Designing a minibinder against a lactococcin 972 bacteriocin

The surface covered by the binder was a patch of beta strands, rich in aromatic side chains, together with neighboring loops. It belonged to a bacteriocin of the lactococcin 972 family from Microbacteriaceae.

Target sequence: MNKFIKVTGAIALSMGLTFGAGQAAQAITAYPAGGTWQYGINQPSSTYYVYSNYHHPSALHRSTACNISSCSRSADRGAGIWSYASIVASGAFFGTNNTAYYYKY

Starting minibinder, 67 residues: MSAEEFVERIRKRYGLKKIEEAYYKGKNTVPVPLKNGEVMVIFVNSPEEREEMKRLLRKAIKEMEEQ

The predicted pose of the binder on its target:
Amino acid sequence: MNKFIKVTGAIALSMGLTFGAGQAAQAITAYPAGGTWQYGINQPSSTYYVYSNYHHPSALHRSTACNISSCSRSADRGAGIWSYASIVASGAFFGTNNTAYYYKY
Amino acid sequence: MSAEEFVERIRKRYGLKKIEEAYYKGKNTVPVPLKNGEVMVIFVNSPEEREEMKRLLRKAIKEMEEQ
């Protein structure tokens, strides 16, 4: 039975989810699958956006950014061309609001 | 939608792979390799939310493997 730590995790996390600050701007760079992935939440003006940009030097690729209701998916891009995707970010609820994706063919 | 419902939707639509740390760079992010070859990052609001999301994903993977 795998239930011996539920009380501390579940209750505290629920309170943390409801009391946390909204989505903070953050920009992340990673190098998965031989490419370059730049993604995060940004605020170029008064509106937050989730974005996902991916570049690969040798493969067809794409990227996607989603909010709670919709996704913006890039077209497929060939080697050496950045794919770009962004969409208005939803409010600060974990696991259901904002996600970023990449895909290398 | 709850975090559990979100995880179940992702599992059913894409399938889950074992969680790996290879793409983790953000403080409040959860990277999730999907069986369709995409890698998804879930944005959360705190380290506590990160650990809870990881717990839910691991639970879903374990249940899938035990089926």
């Amino acid at each position: 039975m795998n239930k011996f730590i539920k009380v501390t995790g579940a209750i505290a996390l629920s309170m943390g989810l409801t009391f946390g600050a909204g989505q903070a701007a953050q920009a992340i760079t990673a190098y998965p699958a031989g490419g370059t992935w730049q993604y995060g939440i940004n605020q170029p003006s008064s509106t937050y956006y989730v974005y996902s940009n991916y570049h690969h030097p040798s493969a067809l690729h794409r990227s996607t950014a989603c909010n709670i209701s919709s996704c913006s998916r890039s077209a497929d891009r060939g080697a050496g061309i950045w794919s770009y995707a962004s969409i208005v970010a939803s409010g600060a609820f974990f696991g259901t609001n904002n996600t970023a994706y990449y895909y290398k063919y | 939608m709850s975090a559990e419902e979100f995880v179940e939707r992702i599992r059913k639509r894409y399938g889950l792979k074992k969680i790996e740390e290879a793409y983790y760079k953000g403080k409040n992010t959860v990277p999730v390799p999907l069986k369709n070859g995409e890698v998804m990052v879930i944005f959360v609001n705190s380290p506590e939310e990160r650990e809870e999301m990881k717990r839910l994903l691991r639970k879903a993977i374990k249940e899938m493997e035990e089926q």

The binder's third strand paired with the target's backbone at N98, A100 and Y102, while its helices met the target loop from F94 to T96. Each mutant was made from the template, meaning the best design so far, and compared with it. All structures and outcomes here were computed, and none was tested experimentally.

1. The mutant with V to E at position 41, modelled with the target, was seemingly a weaker binder. In the third strand, valine had rested against target W37 and Y39, with a backbone hydrogen bond to A100. The mutant could not be placed reliably, perhaps because a charge was costly to bury between aromatic rings.

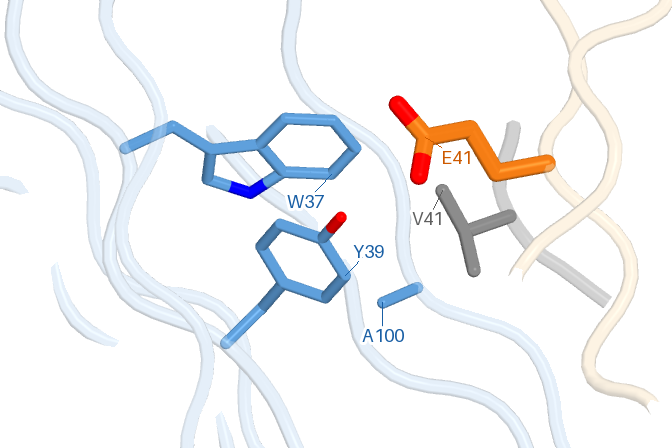
V to E at position 41, overlaid on the earlier pose, with the old side chain gray, the new one orange, and target W37, Y39 and A100 blue. In every panel, a dashed line is a polar contact in that particular model; the discussion ignores those that don't recur across predictions.

2. Swapping L to P at position 34 brought a predicted loss in binding. This second-strand leucine had touched target Y101, and no dependable complex emerged with proline. Lacking a backbone NH, proline may have distorted the strand as well as removing that contact.

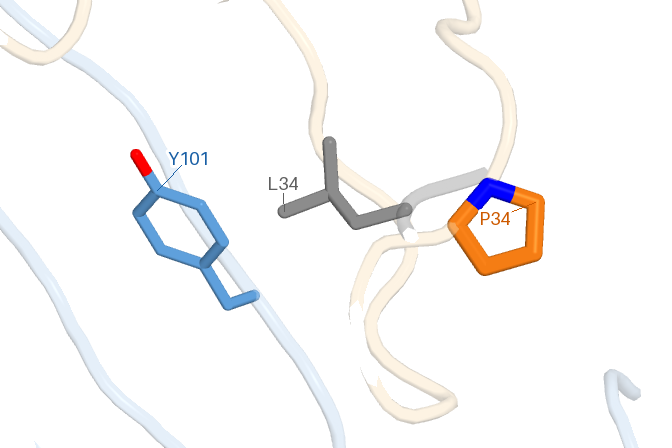
L to P at position 34, beside target Y101.

3. With E to Y at position 38 and N to F at position 45, computed binding strength seemed lower than the template's. Binder E38 had formed a salt bridge with target R62 and leaned on Y103, while binder N45, in a loop, had hydrogen-bonded to target Q23. The new pose was uncertain, and losing either polar interaction could have mattered.

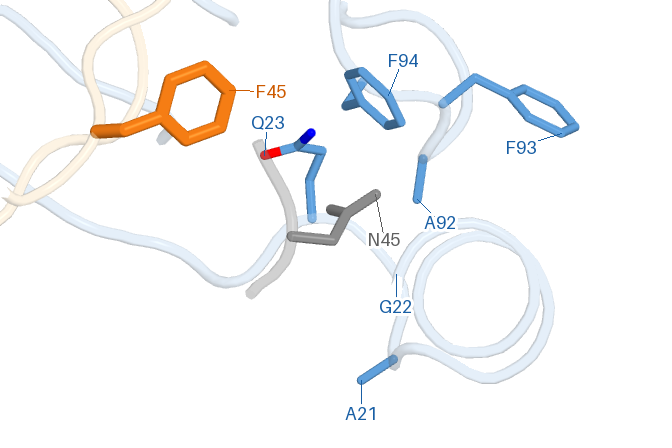
N to F at position 45, overlaid on the earlier pose near target Q23, F93 and F94.

4. Following F to G at position 43, the binder was predicted to bind more weakly. The phenylalanine had nestled among target Y39, G40, I41, V50 and N98 to A100. Glycine probably left that hollow empty and loosened the third strand; no convincing arrangement was found.

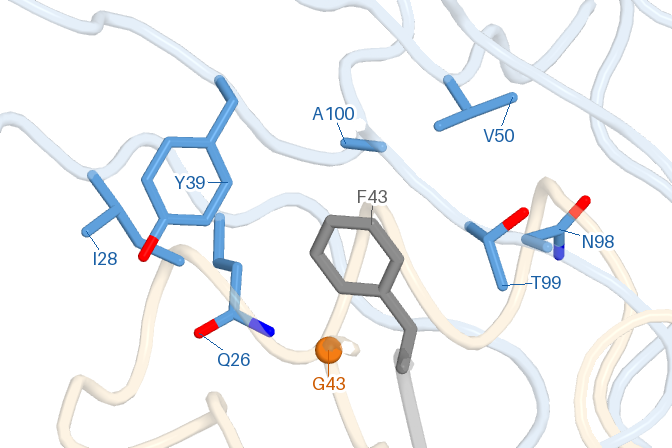
F to G at position 43, overlaid on the earlier pose among target Y39, V50 and N98 to A100.

5. The predicted affinity conferred by G to S at position 26 and P to E at position 33 exceeded the template's. In its loop, glycine had grazed target Q26 and I28, and serine grazed only I28. Binder position 33 had no lasting contact before or after. Elsewhere, binder F6 gained packing against target T99, and binder V41 against target A100. The swaps may have steadied the loop and second strand, though neither could be credited separately. Both entered the template.

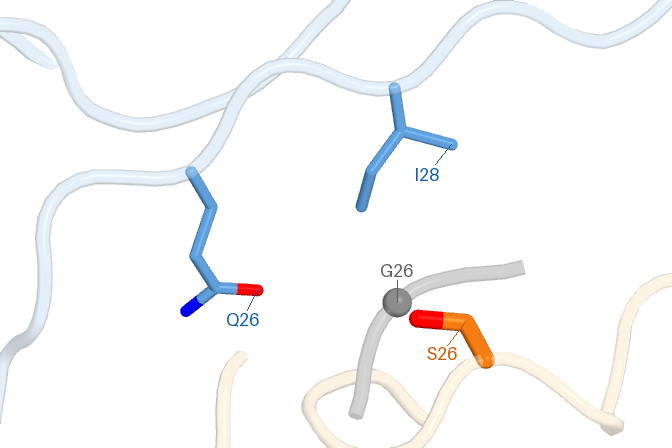
G to S at position 26, near target Q26 and I28.

6. The mutant with E to Y at position 38 alone was, as modelled, a far weaker binder. Glutamate had contacted target R62 and Y103, and tyrosine yielded no trustworthy pose. A neutral ring could not replace the salt bridge to that arginine, which likely explained the drop.

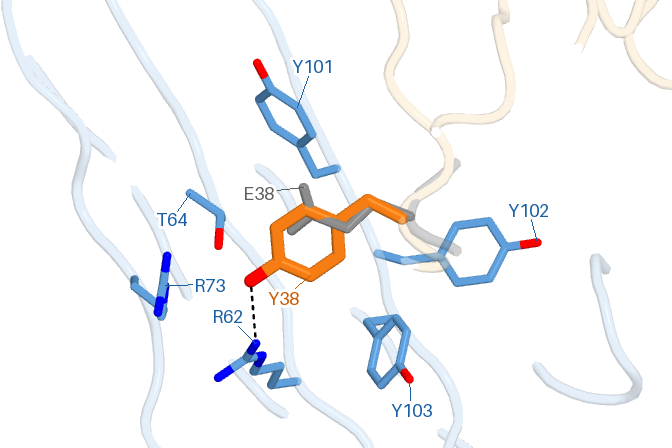
E to Y at position 38, with target R62, Y101 and Y103.

7. For V to W at position 41, the computed consequence was a large loss in binding. Valine had fitted against target W37, Y39 and A100, whereas the mutant found no settled placement. Tryptophan was presumably too bulky, suggesting that hydrophobicity alone was insufficient here.

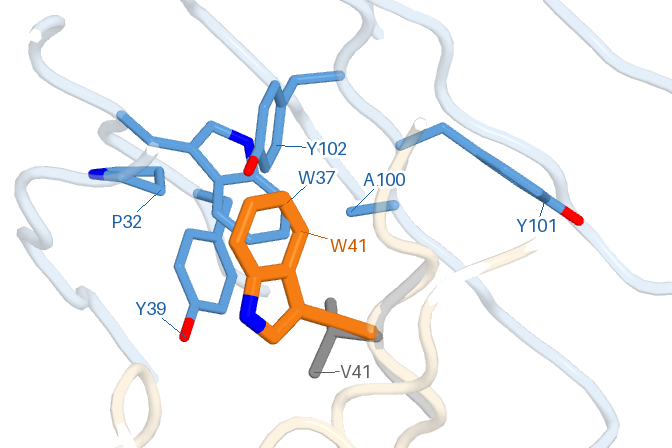
V to W at position 41, overlaid on the earlier pose beside target W37, Y39 and A100.

8. With M to F at position 40 and M to L at position 53, predicted binding strength fell far below the template's. Binder M40 had lain across target T99 and Y101, while M53, in the binder's second helix, had brushed target F94 and T96. The new contacts were uncertain. A rigid ring may have crowded the paired strands, but the swaps were not separated.

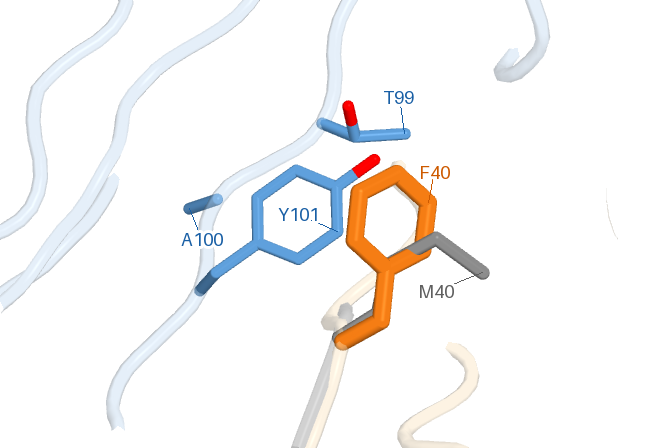
M to F at position 40, overlaid on the earlier pose along target T99, A100 and Y101.

9. Following N to S at position 45, the binder was expected to bind more strongly. Asparagine had only skimmed target G22, Q23, F94 and G95, whereas serine settled against F94. The smaller side chain perhaps let the binder's loop fit more closely. This mutant became the template.

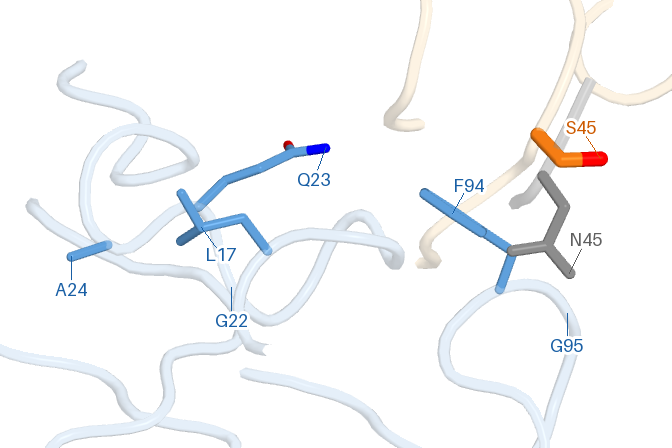
N to S at position 45, near target G22, Q23, F94 and G95.

10. The modelled affinity conferred by S to T at position 2 and V to T at position 41 trailed the template's by far. Near the binder's amino terminus, S2 had scarcely reached target T96, while binder V41 had sat against target W37, Y39 and A100. No reliable pose emerged. Threonine resembles valine in shape, so its hydroxyl in a nonpolar site was a plausible cause, although the other swap could have contributed.

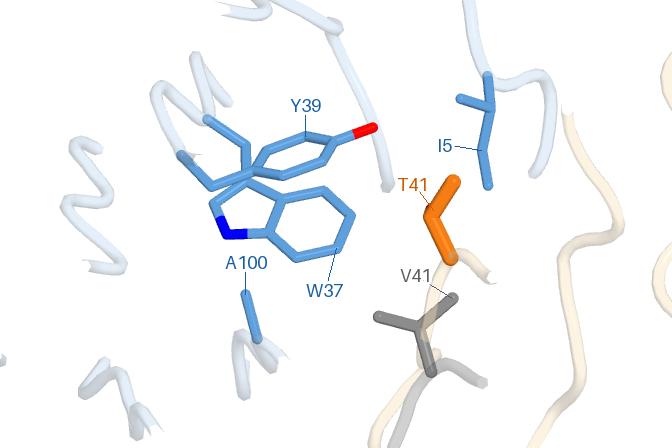
V to T at position 41, with target W37, Y39 and A100.

11. The mutant with V to H at position 39, modelled in complex, was seemingly a stronger binder. This third-strand valine had touched target W37 and Y102. Histidine gave up the W37 contact but kept the packing and backbone pairing with Y102, and added a further hydrogen bond to it, possibly the source of the gain. The swap was kept.

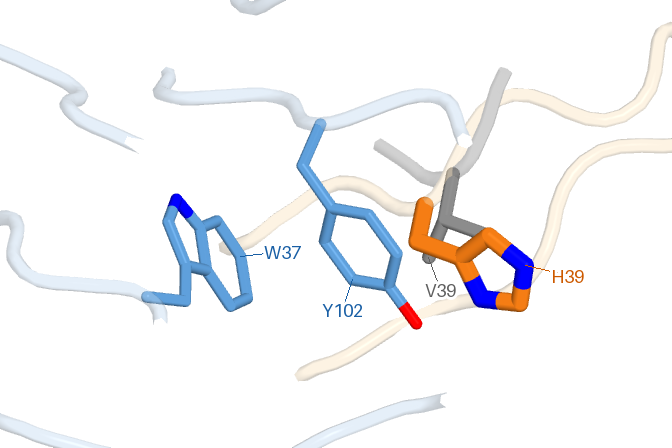
V to H at position 39, beside target W37 and Y102.

12. Swapping M to D at position 40 meant a large predicted loss in complex formation. Methionine had covered target T99 and Y101, and with aspartate the binder's placement became doubtful. A short, charged side chain probably suited that surface poorly compared with a flexible, nonpolar one.

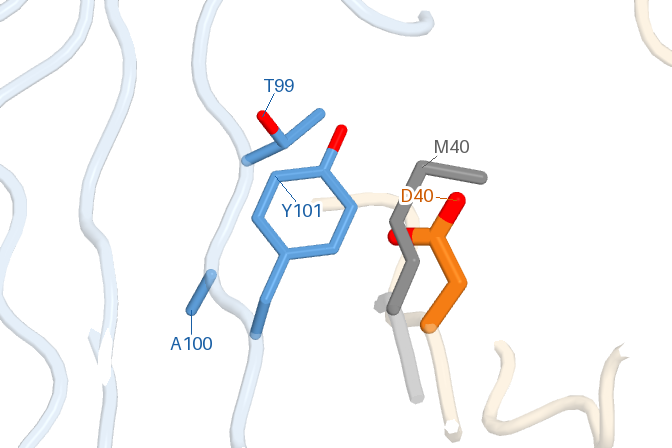
M to D at position 40, along target T99, A100 and Y101.

13. With F to L at position 6 and H to R at position 39, computed binding strength was far lower than the template's. F6, in the binder's first helix, had pressed on target T96 and T99, and binder H39 had bonded to target Y102. Without a credible new pose, neither the lost phenyl ring nor the long, charged arginine could be singled out.

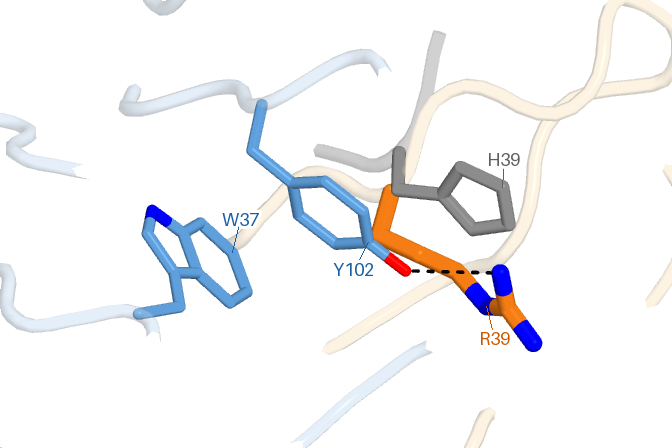
H to R at position 39, near target W37 and Y102.

14. Following E to W at position 38 and H to V at position 39, the binder was predicted to bind far more weakly. The old residues had supplied the salt bridge to target R62 and the extra hydrogen bond to target Y102; the mutant had no clear placement. Because valine had served at position 39 in earlier templates, tryptophan was the likelier main cause.

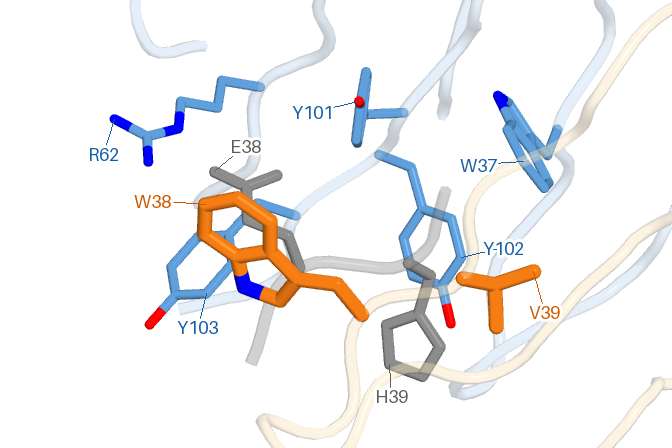
E to W at position 38 and H to V at position 39, with target W37, R62 and Y101 to Y103.

15. The expected affinity conferred by F to V at position 6 and E to D at position 38 lagged far behind the template's. Aspartate kept the salt bridge to target R62 and touched target Y101 as well as Y103. Valine, however, only grazed target G95, where phenylalanine had covered T96 and T99, and binder H39 lost its extra hydrogen bond. Poorer helix packing was a reasonable explanation, though the shorter acid might also have mattered.

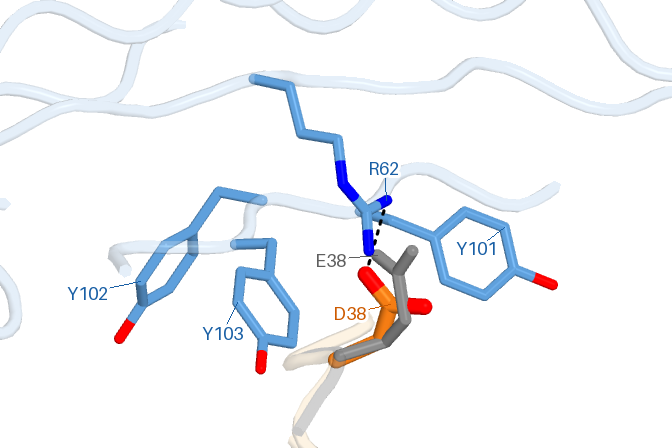
E to D at position 38, with target R62, Y101 and Y103.

16. The mutant with A to D at position 3 and R to Q at position 13 was, as modelled, a stronger binder. Both sites lay in the first helix. Position 3 lost its faint contact with target T96, and position 13 acquired one. The pose shifted: binder F6 moved from target T96 and T99 to G95, binder Y14 met target T96, and binder E38 reached target Y101, while binder H39 lost its extra hydrogen bond. The gain may have come from this resettling, since neither new side chain made much contact. Both swaps were kept.

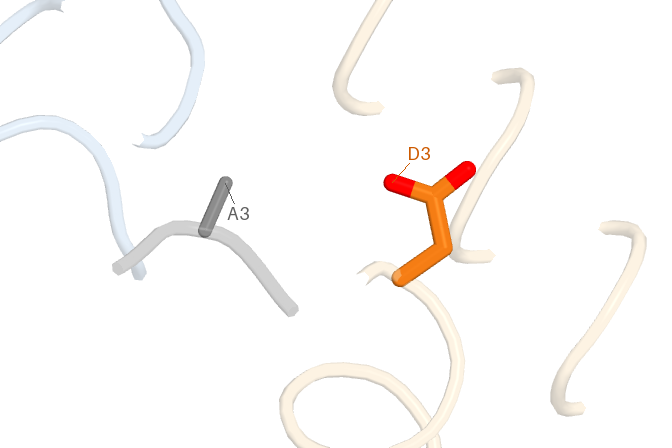
A to D at position 3, with the old binder overlaid on the new pose and no target residue near enough to draw.

That last mutant was the best overall, predicted to bind far better than the starting design. It carried D3, Q13, S26, E33, H39 and S45, and its interface was modelled with confidence.

Final sequence: MSDEEFVERIRKQYGLKKIEEAYYKSKNTVPVELKNGEHMVIFVSSPEEREEMKRLLRKAIKEMEEQ

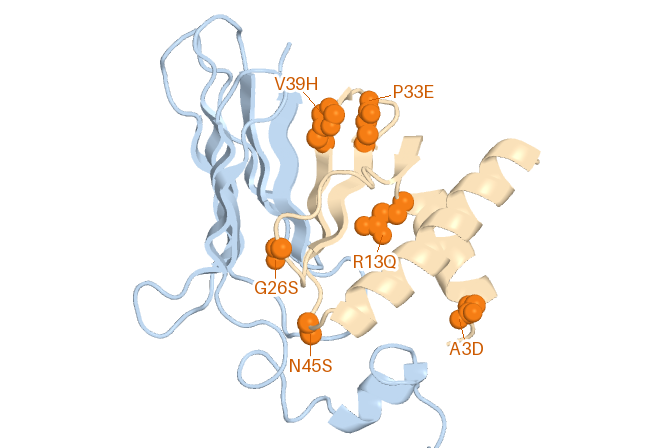
The final complex, with the target pale blue, the binder pale orange, and side chains that differ from the start as orange spheres.

The predictions favored a binder whose third strand paired with target N98, A100 and Y102. Along that strand, they preferred glutamate at 38 facing target R62, histidine over valine at 39, flexible methionine at 40, compact nonpolar valine at 41, and phenylalanine filling the hollow at 43. Around it, binder L34 lay on target Y101, serine was preferred to asparagine at 45, and both helices, including binder F6, covered target F94 to T96.

The predictions disfavored aromatic residues at binder position 38, an acid at 40 or 41, great bulk at 41, glycine at 43 and proline at 34. Smaller residues at 6, arginine at 39, phenylalanine at 40 and threonine at 41 were also suspect, although each was tried only alongside another swap. Apart from histidine at 39, the predicted gains came from leaving the pairing strand intact and adjusting its surroundings.